# Reviewing swaps in a minibinder against GroES

The target is the co-chaperonin GroES from Vibrio maritimus, the lid of the GroEL protein-folding chamber.

Target sequence: MNIQPLQERVLLRTIQKEAKSDGGIVLTGLSVNKPNRGEVISCGHGYLLADGSRRTLEVKPGQVVLFNPAAVQMEEKLDGDSYVLIGEHDIVAVVTE

Starting binder, 63 residues: SGLEERVIEELLRELARDPSPDVFLRILARNPGVSPRRLFRAFIKFMPKDRRRRAREARAAGQ

Predicted structure:
């Protein structure tokens, strides 16, 4: 039996990586797939463990992360930026140096 | 309707205290008759302004 904790949610602003064709020619297909990187804008506070300690998320606002675009729970565009809500377990890695 | 506007106002008030996805999800869950996309737009519209304000405050405090 596998028991998984409730996952916290993270708000990301997606980072679009375009093909490098300057002039409007885009090499379409898999190389210009859905965004899989985003800047963390806000994250949940974590949850209390049974011993009273708090498990906090490993991501923090300002970091850039890789995420699974298939797991996006909500997405909306505002002022030319795209924002997504995703669960913490669908964030693959922090990549910000 | 005035209901959606009232819920959005409540969301923004709560976000001012705690600008987190926890607040957004709580307001969403409490108001099933309100458009989830309307609430999410309000949430993301709030966050850039608050993030800039907090960055200014952190920089001032850290110096």
């Amino acid at each position: 039996m596998n028991i998984q904790p409730l996952q916290e949610r993270v708000l990301l602003r997606t980072i679009q990586k375009e093909a490098k064709s300057d002039g409007g020619i885009v090499l379409t297909g898999l190389s210009v797939n859905k965004p899989n990187r985003g800047e963390v804008i806000s994250c949940g506070h974590g949850y209390l463990l049974a011993d009273g300690s708090r498990r906090t998320l490993e991501v923090k606002p300002g970091q850039v992360v890789l995420f699974n675009p298939a797991a996006v729970q909500m997405e909306e565009k505002l002022d030319g930026d795209s924002y997504v809500l995703i669960g913490e377990h669908d964030i693959v890695a922090v990549v910000t140096e | 309707s005035g209901l959606e506007e009232r819920v959005i106002e409540e969301l923004l008030r709560e976000l001012a205290r705690d600008p987190s996805p926890d607040v957004f999800l709580r307001i969403l869950a409490r108001n099933p008759g309100v458009s989830p996309r309307r609430l999410f737009r309000a949430f993301i519209k709030f966050m850039p302004k608050d993030r800039r304000r907090r960055a200014r405050e952190a920089r001032a405090a850290g110096q």

The site lies mostly on strands. It combines nonpolar target residues (L11, M74, L78, Y83, L85), charged ones (R9, R13, E39, E76) and the stretch from I41 to H45. The binder meets it with helix 2, the preceding loop and helix 3.

All structures and binding outcomes here come from computation, and none has been measured. Each mutant is built on and compared with the baseline, the best design so far.

## Mutant 1

L25->R/F40->I ranks far lower than the starting design. In the baseline, binder F40 on helix 3 lies against target L11, M74, E75, E76, V84 and L85, while L25 on helix 2 touches target R9. The mutant has no reliable pose. Isoleucine may underfill the ring's space, and arginine may repel R9.

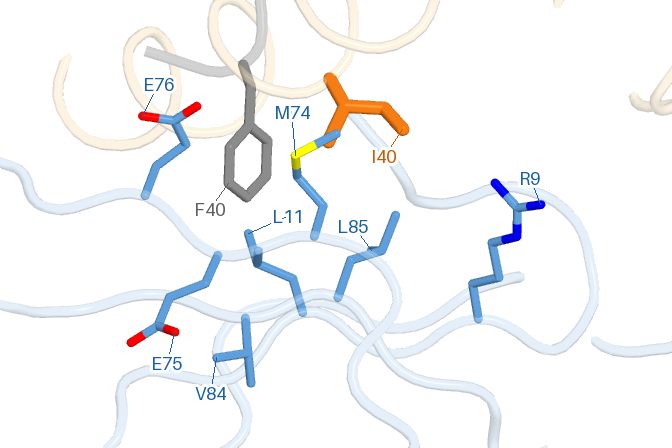
Binder F40->I near target L11, M74 and L85, with the old side chain gray, the new one orange and target residues blue. Throughout, dashed lines are the polar contacts of just the one model drawn; the description keeps to bonds found in a majority of the models.

## Mutant 2

P21->L/D22->N/R51->N also ranks far lower. On helix 2, leucine gains target L85 but gives up proline's contacts with V10 and S42, and N22 only grazes target H45, whose backbone D22 hydrogen-bonds. On helix 3, N51 loses the salt bridge to target E39. The binder loop's hydrogen bonds to target H45 and S42 vanish too, so the cost seems widely spread.

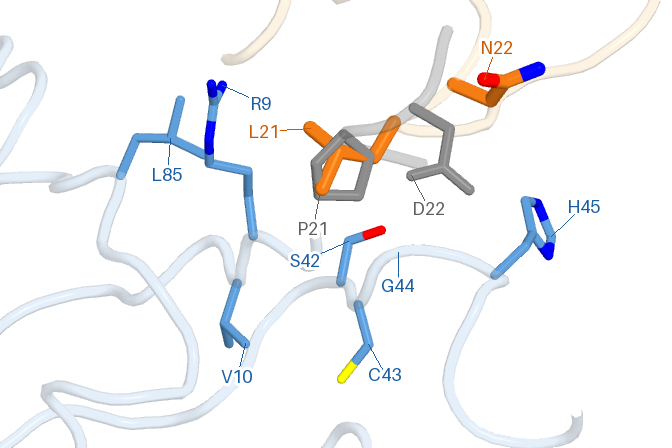
Binder P21->L/D22->N beside target R9, S42, C43 and H45.

## Mutant 3

With R37->M/R41->F/I44->G, the design ranks far lower. Both binder arginines form salt bridges with target E76 in the baseline, and I44 rests on target L11, E76, L78 and Y83. No dependable pose emerges, plausibly because the charge pairing and packing go together, and glycine can loosen helix 3.

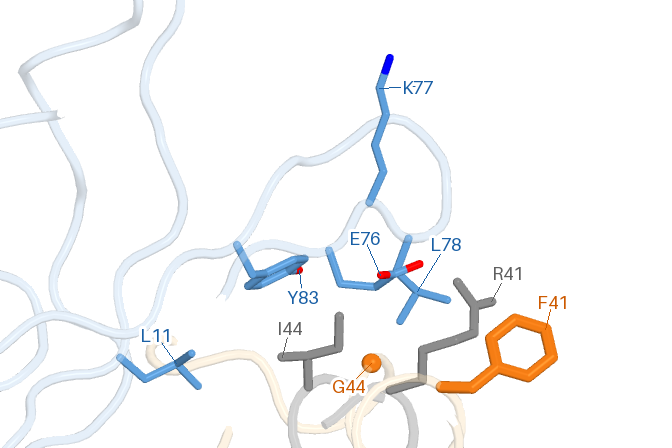
Binder R41->F/I44->G laid onto the baseline pose, near target E76, L78 and Y83.

## Mutant 4

F24->Y/R37->I/F40->W falls far lower in the ranking, and its placement is uncertain. Binder F24 on helix 2 normally covers target M74 and L85, a greasy surface that may not welcome a hydroxyl. Tryptophan could crowd the space F40 occupies, and isoleucine cannot reproduce R37's salt bridge to target E76.

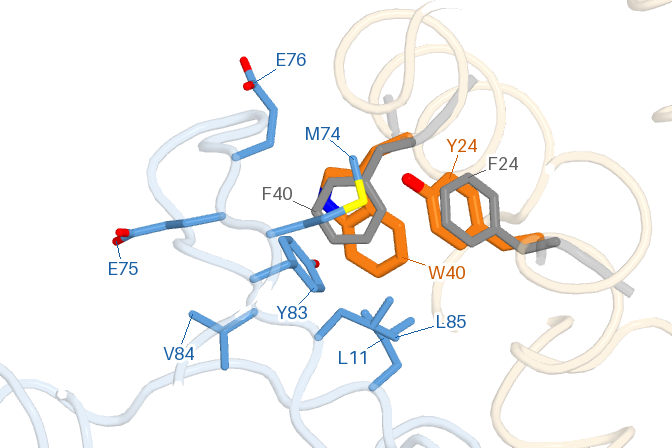
Binder F40->W/F24->Y overlaid on the baseline pose, with target L11, M74 and L85.

## Mutant 5

S20->N/F40->N/R41->Y ranks far lower, without a trustworthy pose. The swaps alter the binder loop's contact with target H45, put a small polar amide in place of the ring on L11 and L85, and remove a positive charge beside E76. Their separate costs are unknown.

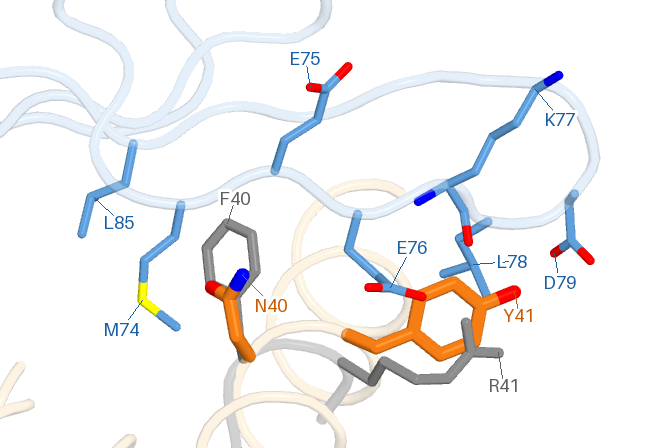
Binder F40->N/R41->Y placed on the baseline pose, near target M74, E76 and L85.

## Mutant 6

The pair F40->H/R51->Q ranks far lower. Histidine keeps a flat ring at binder position 40, but a smaller, more polar one that probably suits target L11 and M74 less well. Glutamine lacks R51's charge for pairing with target E39. The model cannot place this mutant with confidence.

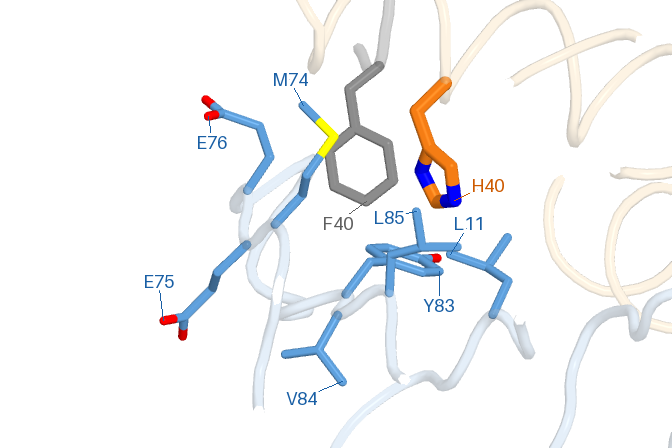
Binder F40->H superimposed on the baseline pose, among target L11, M74 and L85.

## Mutant 7

R41->T/K45->H/R51->V ranks lower. Binder T41 and H45 both hydrogen-bond to target E76, but R41's salt bridge and its bond to the K77 backbone are gone, as are K45's packing on L78 and R51's pairing with E39. The pose shifts: helix 2 gains contacts with target I41 and S42, while the loop lets go of H45 and S42. The new bonds apparently do not repay these losses.

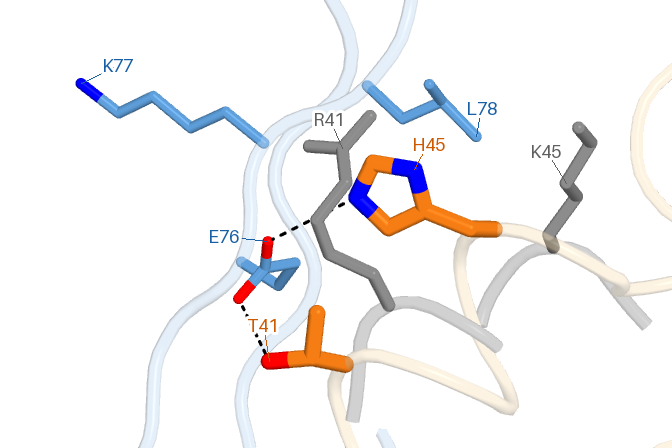
Binder R41->T/K45->H beside target E76, K77 and L78.

## Mutant 8

L12->N/P36->A/P48->I ranks higher and becomes the baseline. On helix 3, binder I48 packs against target Y83, which proline only brushed. Position 36 still just grazes target M74, and position 12 on helix 1 has no lasting contact. Binder P21 loses target V10, and I44 loses L11 and E76. The gain may come from covering Y83 or from removing helix-straining prolines, but no swap is tested alone.

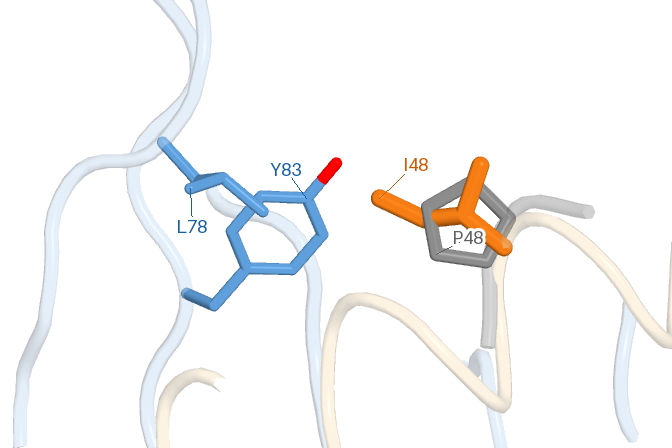
Binder P48->I next to target L78 and Y83.

## Mutant 9

F40->Y/F43->I ranks far lower than the new baseline, with no credible pose. Both binder phenylalanines touch target L11. Tyrosine's hydroxyl may be hard to bury there, and isoleucine offers a shorter, branched surface in place of the neighbouring ring.

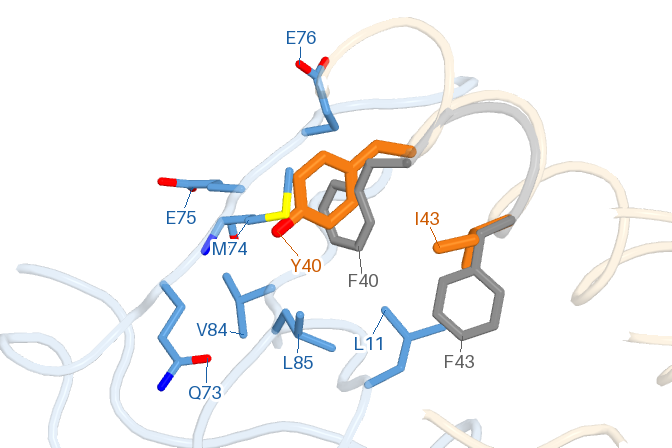
Binder F40->Y/F43->I laid onto the baseline pose, around target L11, M74 and L85.

## Mutant 10

For L25->F/R41->D/I44->V, the ranking is far lower. Binder F25 keeps target R9 and adds L85, and V44 retains L78 and Y83. D41, however, sets a negative charge beside target E76, losing the salt bridge and the bond to the K77 backbone. Binder R37 and F40 also lose packing on target E76 and V84, respectively. Repulsion is the likeliest explanation.

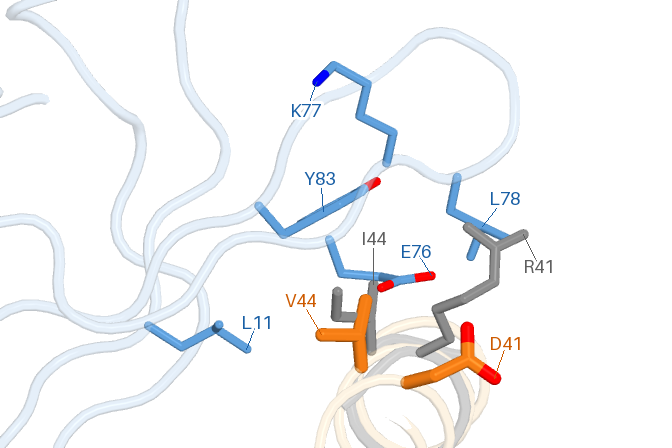
Binder I44->V/R41->D facing target E76, L78 and Y83.

## Mutant 11

F24->K/R41->M ranks far lower and yields no reliable pose. Lysine brings a charge to the binder position that covers nonpolar target M74. Methionine is long like arginine, but cannot supply its salt bridge to target E76 or its hydrogen bond to the K77 backbone. Either mismatch could matter.

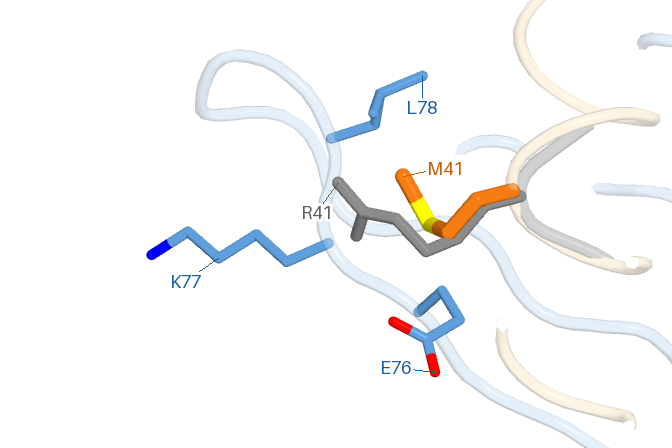
Binder R41->M overlaid on the baseline pose, by target E76, K77 and L78.

## Mutant 12

Combining P19->E/F40->Y gives a design that ranks far lower, again with an uncertain pose. Binder P19 bonds to target S42 through its backbone, and proline's rigidity may hold the loop in position. Tyrosine at 40 is shared with mutant 9, which casts suspicion on the hydroxyl without isolating it.

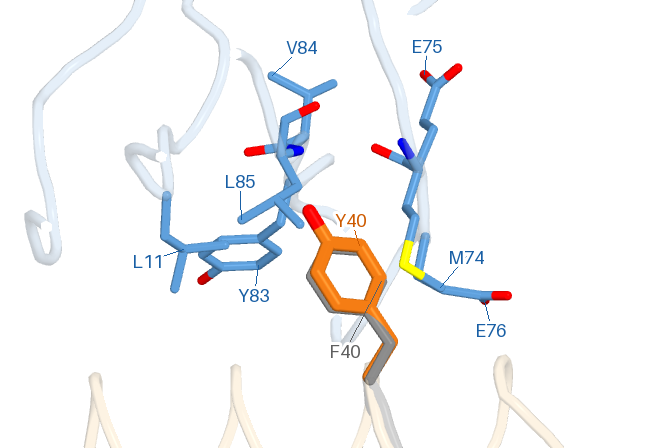
Binder F40->Y placed on the baseline pose, near target L11, M74 and L85.

## Mutant 13

F24->Y/F40->A/R41->T ranks far lower. Alanine removes most of the binder side chain that spans target L11, M74 and L85. Threonine at 41 still allows a pose in mutant 7, whereas none is dependable here. That points toward the two ring swaps, although the baselines differ.

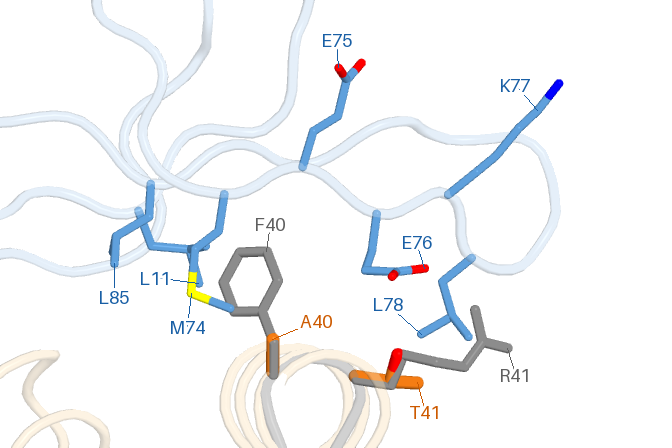
Binder F40->A/R41->T superimposed on the baseline pose, with target L11, M74 and E76.

## Mutant 14

S20->Y/I44->Y/M47->S lands far lower, and the model finds no convincing placement. In the baseline, binder S20 only skims target S42 and C43, I44 sits on L78 and Y83, and M47 on helix 3 contacts L11 and S42. The tyrosines may be too bulky, while serine probably leaves a gap over L11.

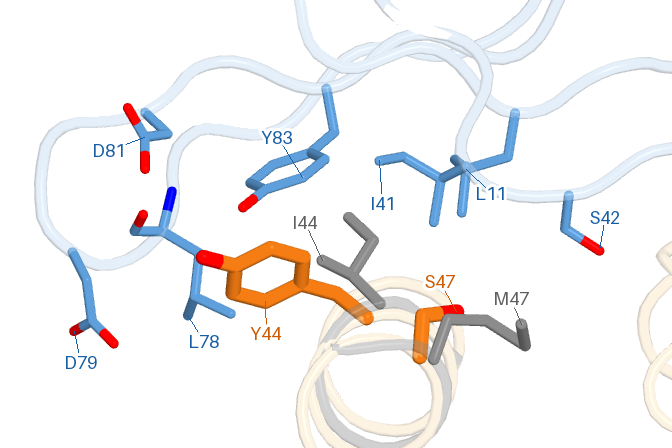
Binder I44->Y/M47->S laid onto the baseline pose, near target L11, L78 and Y83.

## Mutant 15

P21->T/D50->Y ranks higher, and both swaps carry forward into the baseline. Binder T21 keeps proline's packing on target R9, S42 and C43 and restores contact with V10. It also hydrogen-bonds to the backbones of target R9 and G44, while its own backbone bonds to S42 and the C43 backbone. Threonine offers a hydroxyl and a backbone NH, both absent from proline. Binder M47 also regains target I41.

Position 50 makes no lasting contact before or after, so T21 is the likelier source of the gain, though an indirect effect of Y50 remains possible.

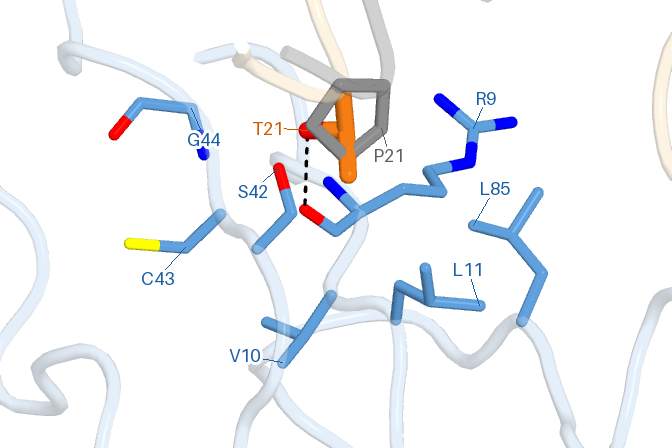
Binder P21->T among target R9, V10, S42, C43 and G44.

## Mutant 16

S20->L/L25->Y/A36->L ranks far lower than the updated baseline. Binder L20 packs on target R9 and L85 instead of H45, and Y25 loses R9. L36 gains packing on target M74, and R51 bonds to the backbone of target V40. Meanwhile, binder D18 and P19 lose their bonds to target H45 and S42, suggesting that the new contacts come at the loop's expense.

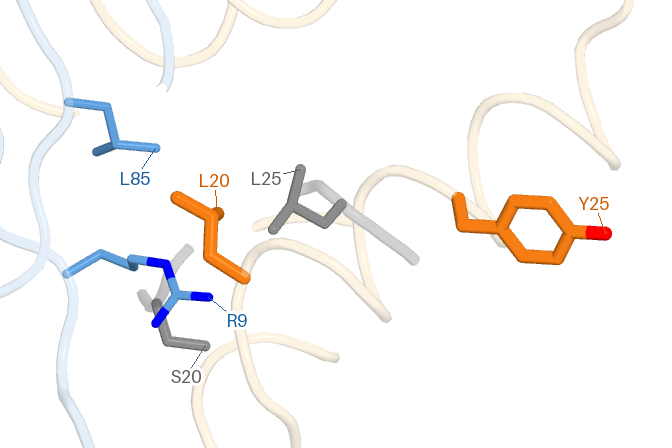
Binder S20->L/L25->Y near target R9 and L85, with the old binder laid onto the new pose.

## Mutant 17

With D18->N/F43->L, the design ranks lower. In the binder loop, D18 packs against and hydrogen-bonds to target H45, which N18 hardly reaches. L43 still contacts target L11. The lost bond is the visible difference, and a carboxylate may be histidine's better partner, but the smaller side chain at 43 could contribute.

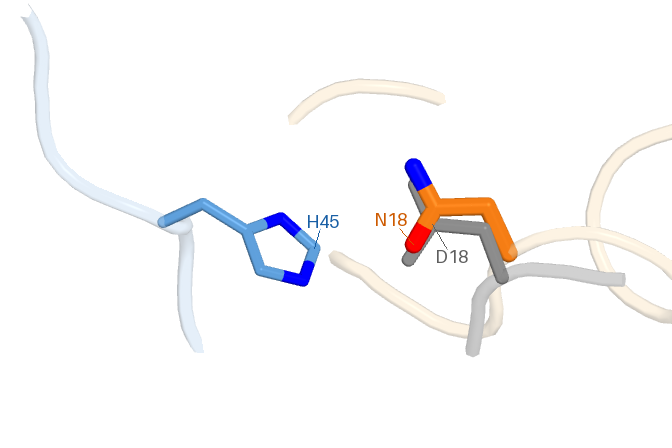
Binder D18->N beside target H45.

## Mutant 18

P19->F/R41->E ranks far lower, with no trustworthy pose. Baseline R41 packs on target E76 and L78, pairs with E76 and bonds to the K77 backbone. Glutamate reverses its charge, probably repelling E76 as aspartate would in mutant 10. Replacing binder P19 may also unsettle the loop at target S42.

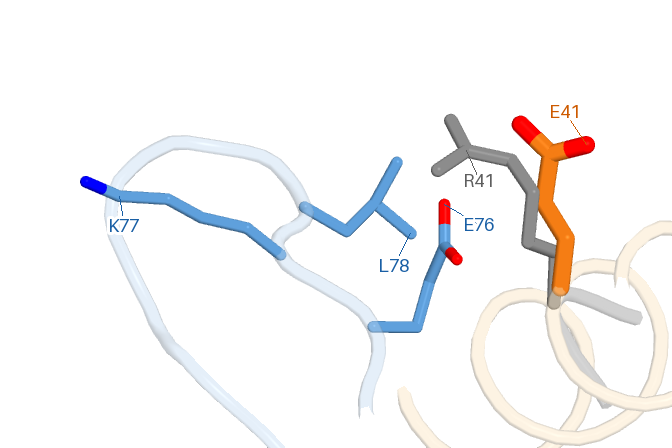
Binder R41->E near target E76, K77 and L78.

## What the predictions favor

The best design is mutant 15, carrying L12->N/P21->T/P36->A/P48->I/D50->Y. It ranks far higher than the start, and its interface is confidently predicted.

Final sequence: SGLEERVIEELNRELARDPSTDVFLRILARNPGVSARRLFRAFIKFMIKYRRRRAREARAAGQ

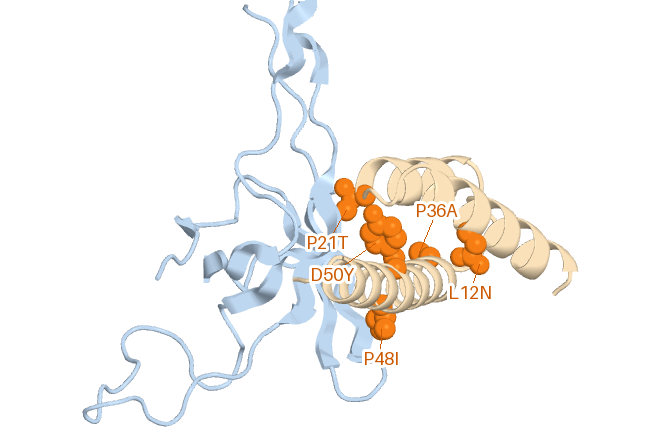
The final complex, with the target pale blue, the binder pale orange and side chains that differ from the start as orange spheres.

Every mutant combines swaps, so these preferences are inferences. The predictions favor a nonpolar core with phenylalanine at binder position 40, over target L11, M74 and L85. Every mutant replacing it, whether with something smaller, larger or more polar, lacks a reliable pose. Around it, they favor binder F24 on target M74, L25 on R9, F43 and M47 on L11, I44 on L78 and Y83, and I48 on Y83.

At the edges, they favor positive charge: binder R37 and R41 facing target E76, and R51 facing E39. Along target S42 to H45, they favor hydrogen bonding from binder D18, the P19 backbone, D22 and a small hydroxyl-bearing residue such as T21, with S20 kept small.

The changes to avoid are acidic residues at binder position 41, polar groups or cavities in the core, and added bulk that costs the loop its hold on target S42 and H45.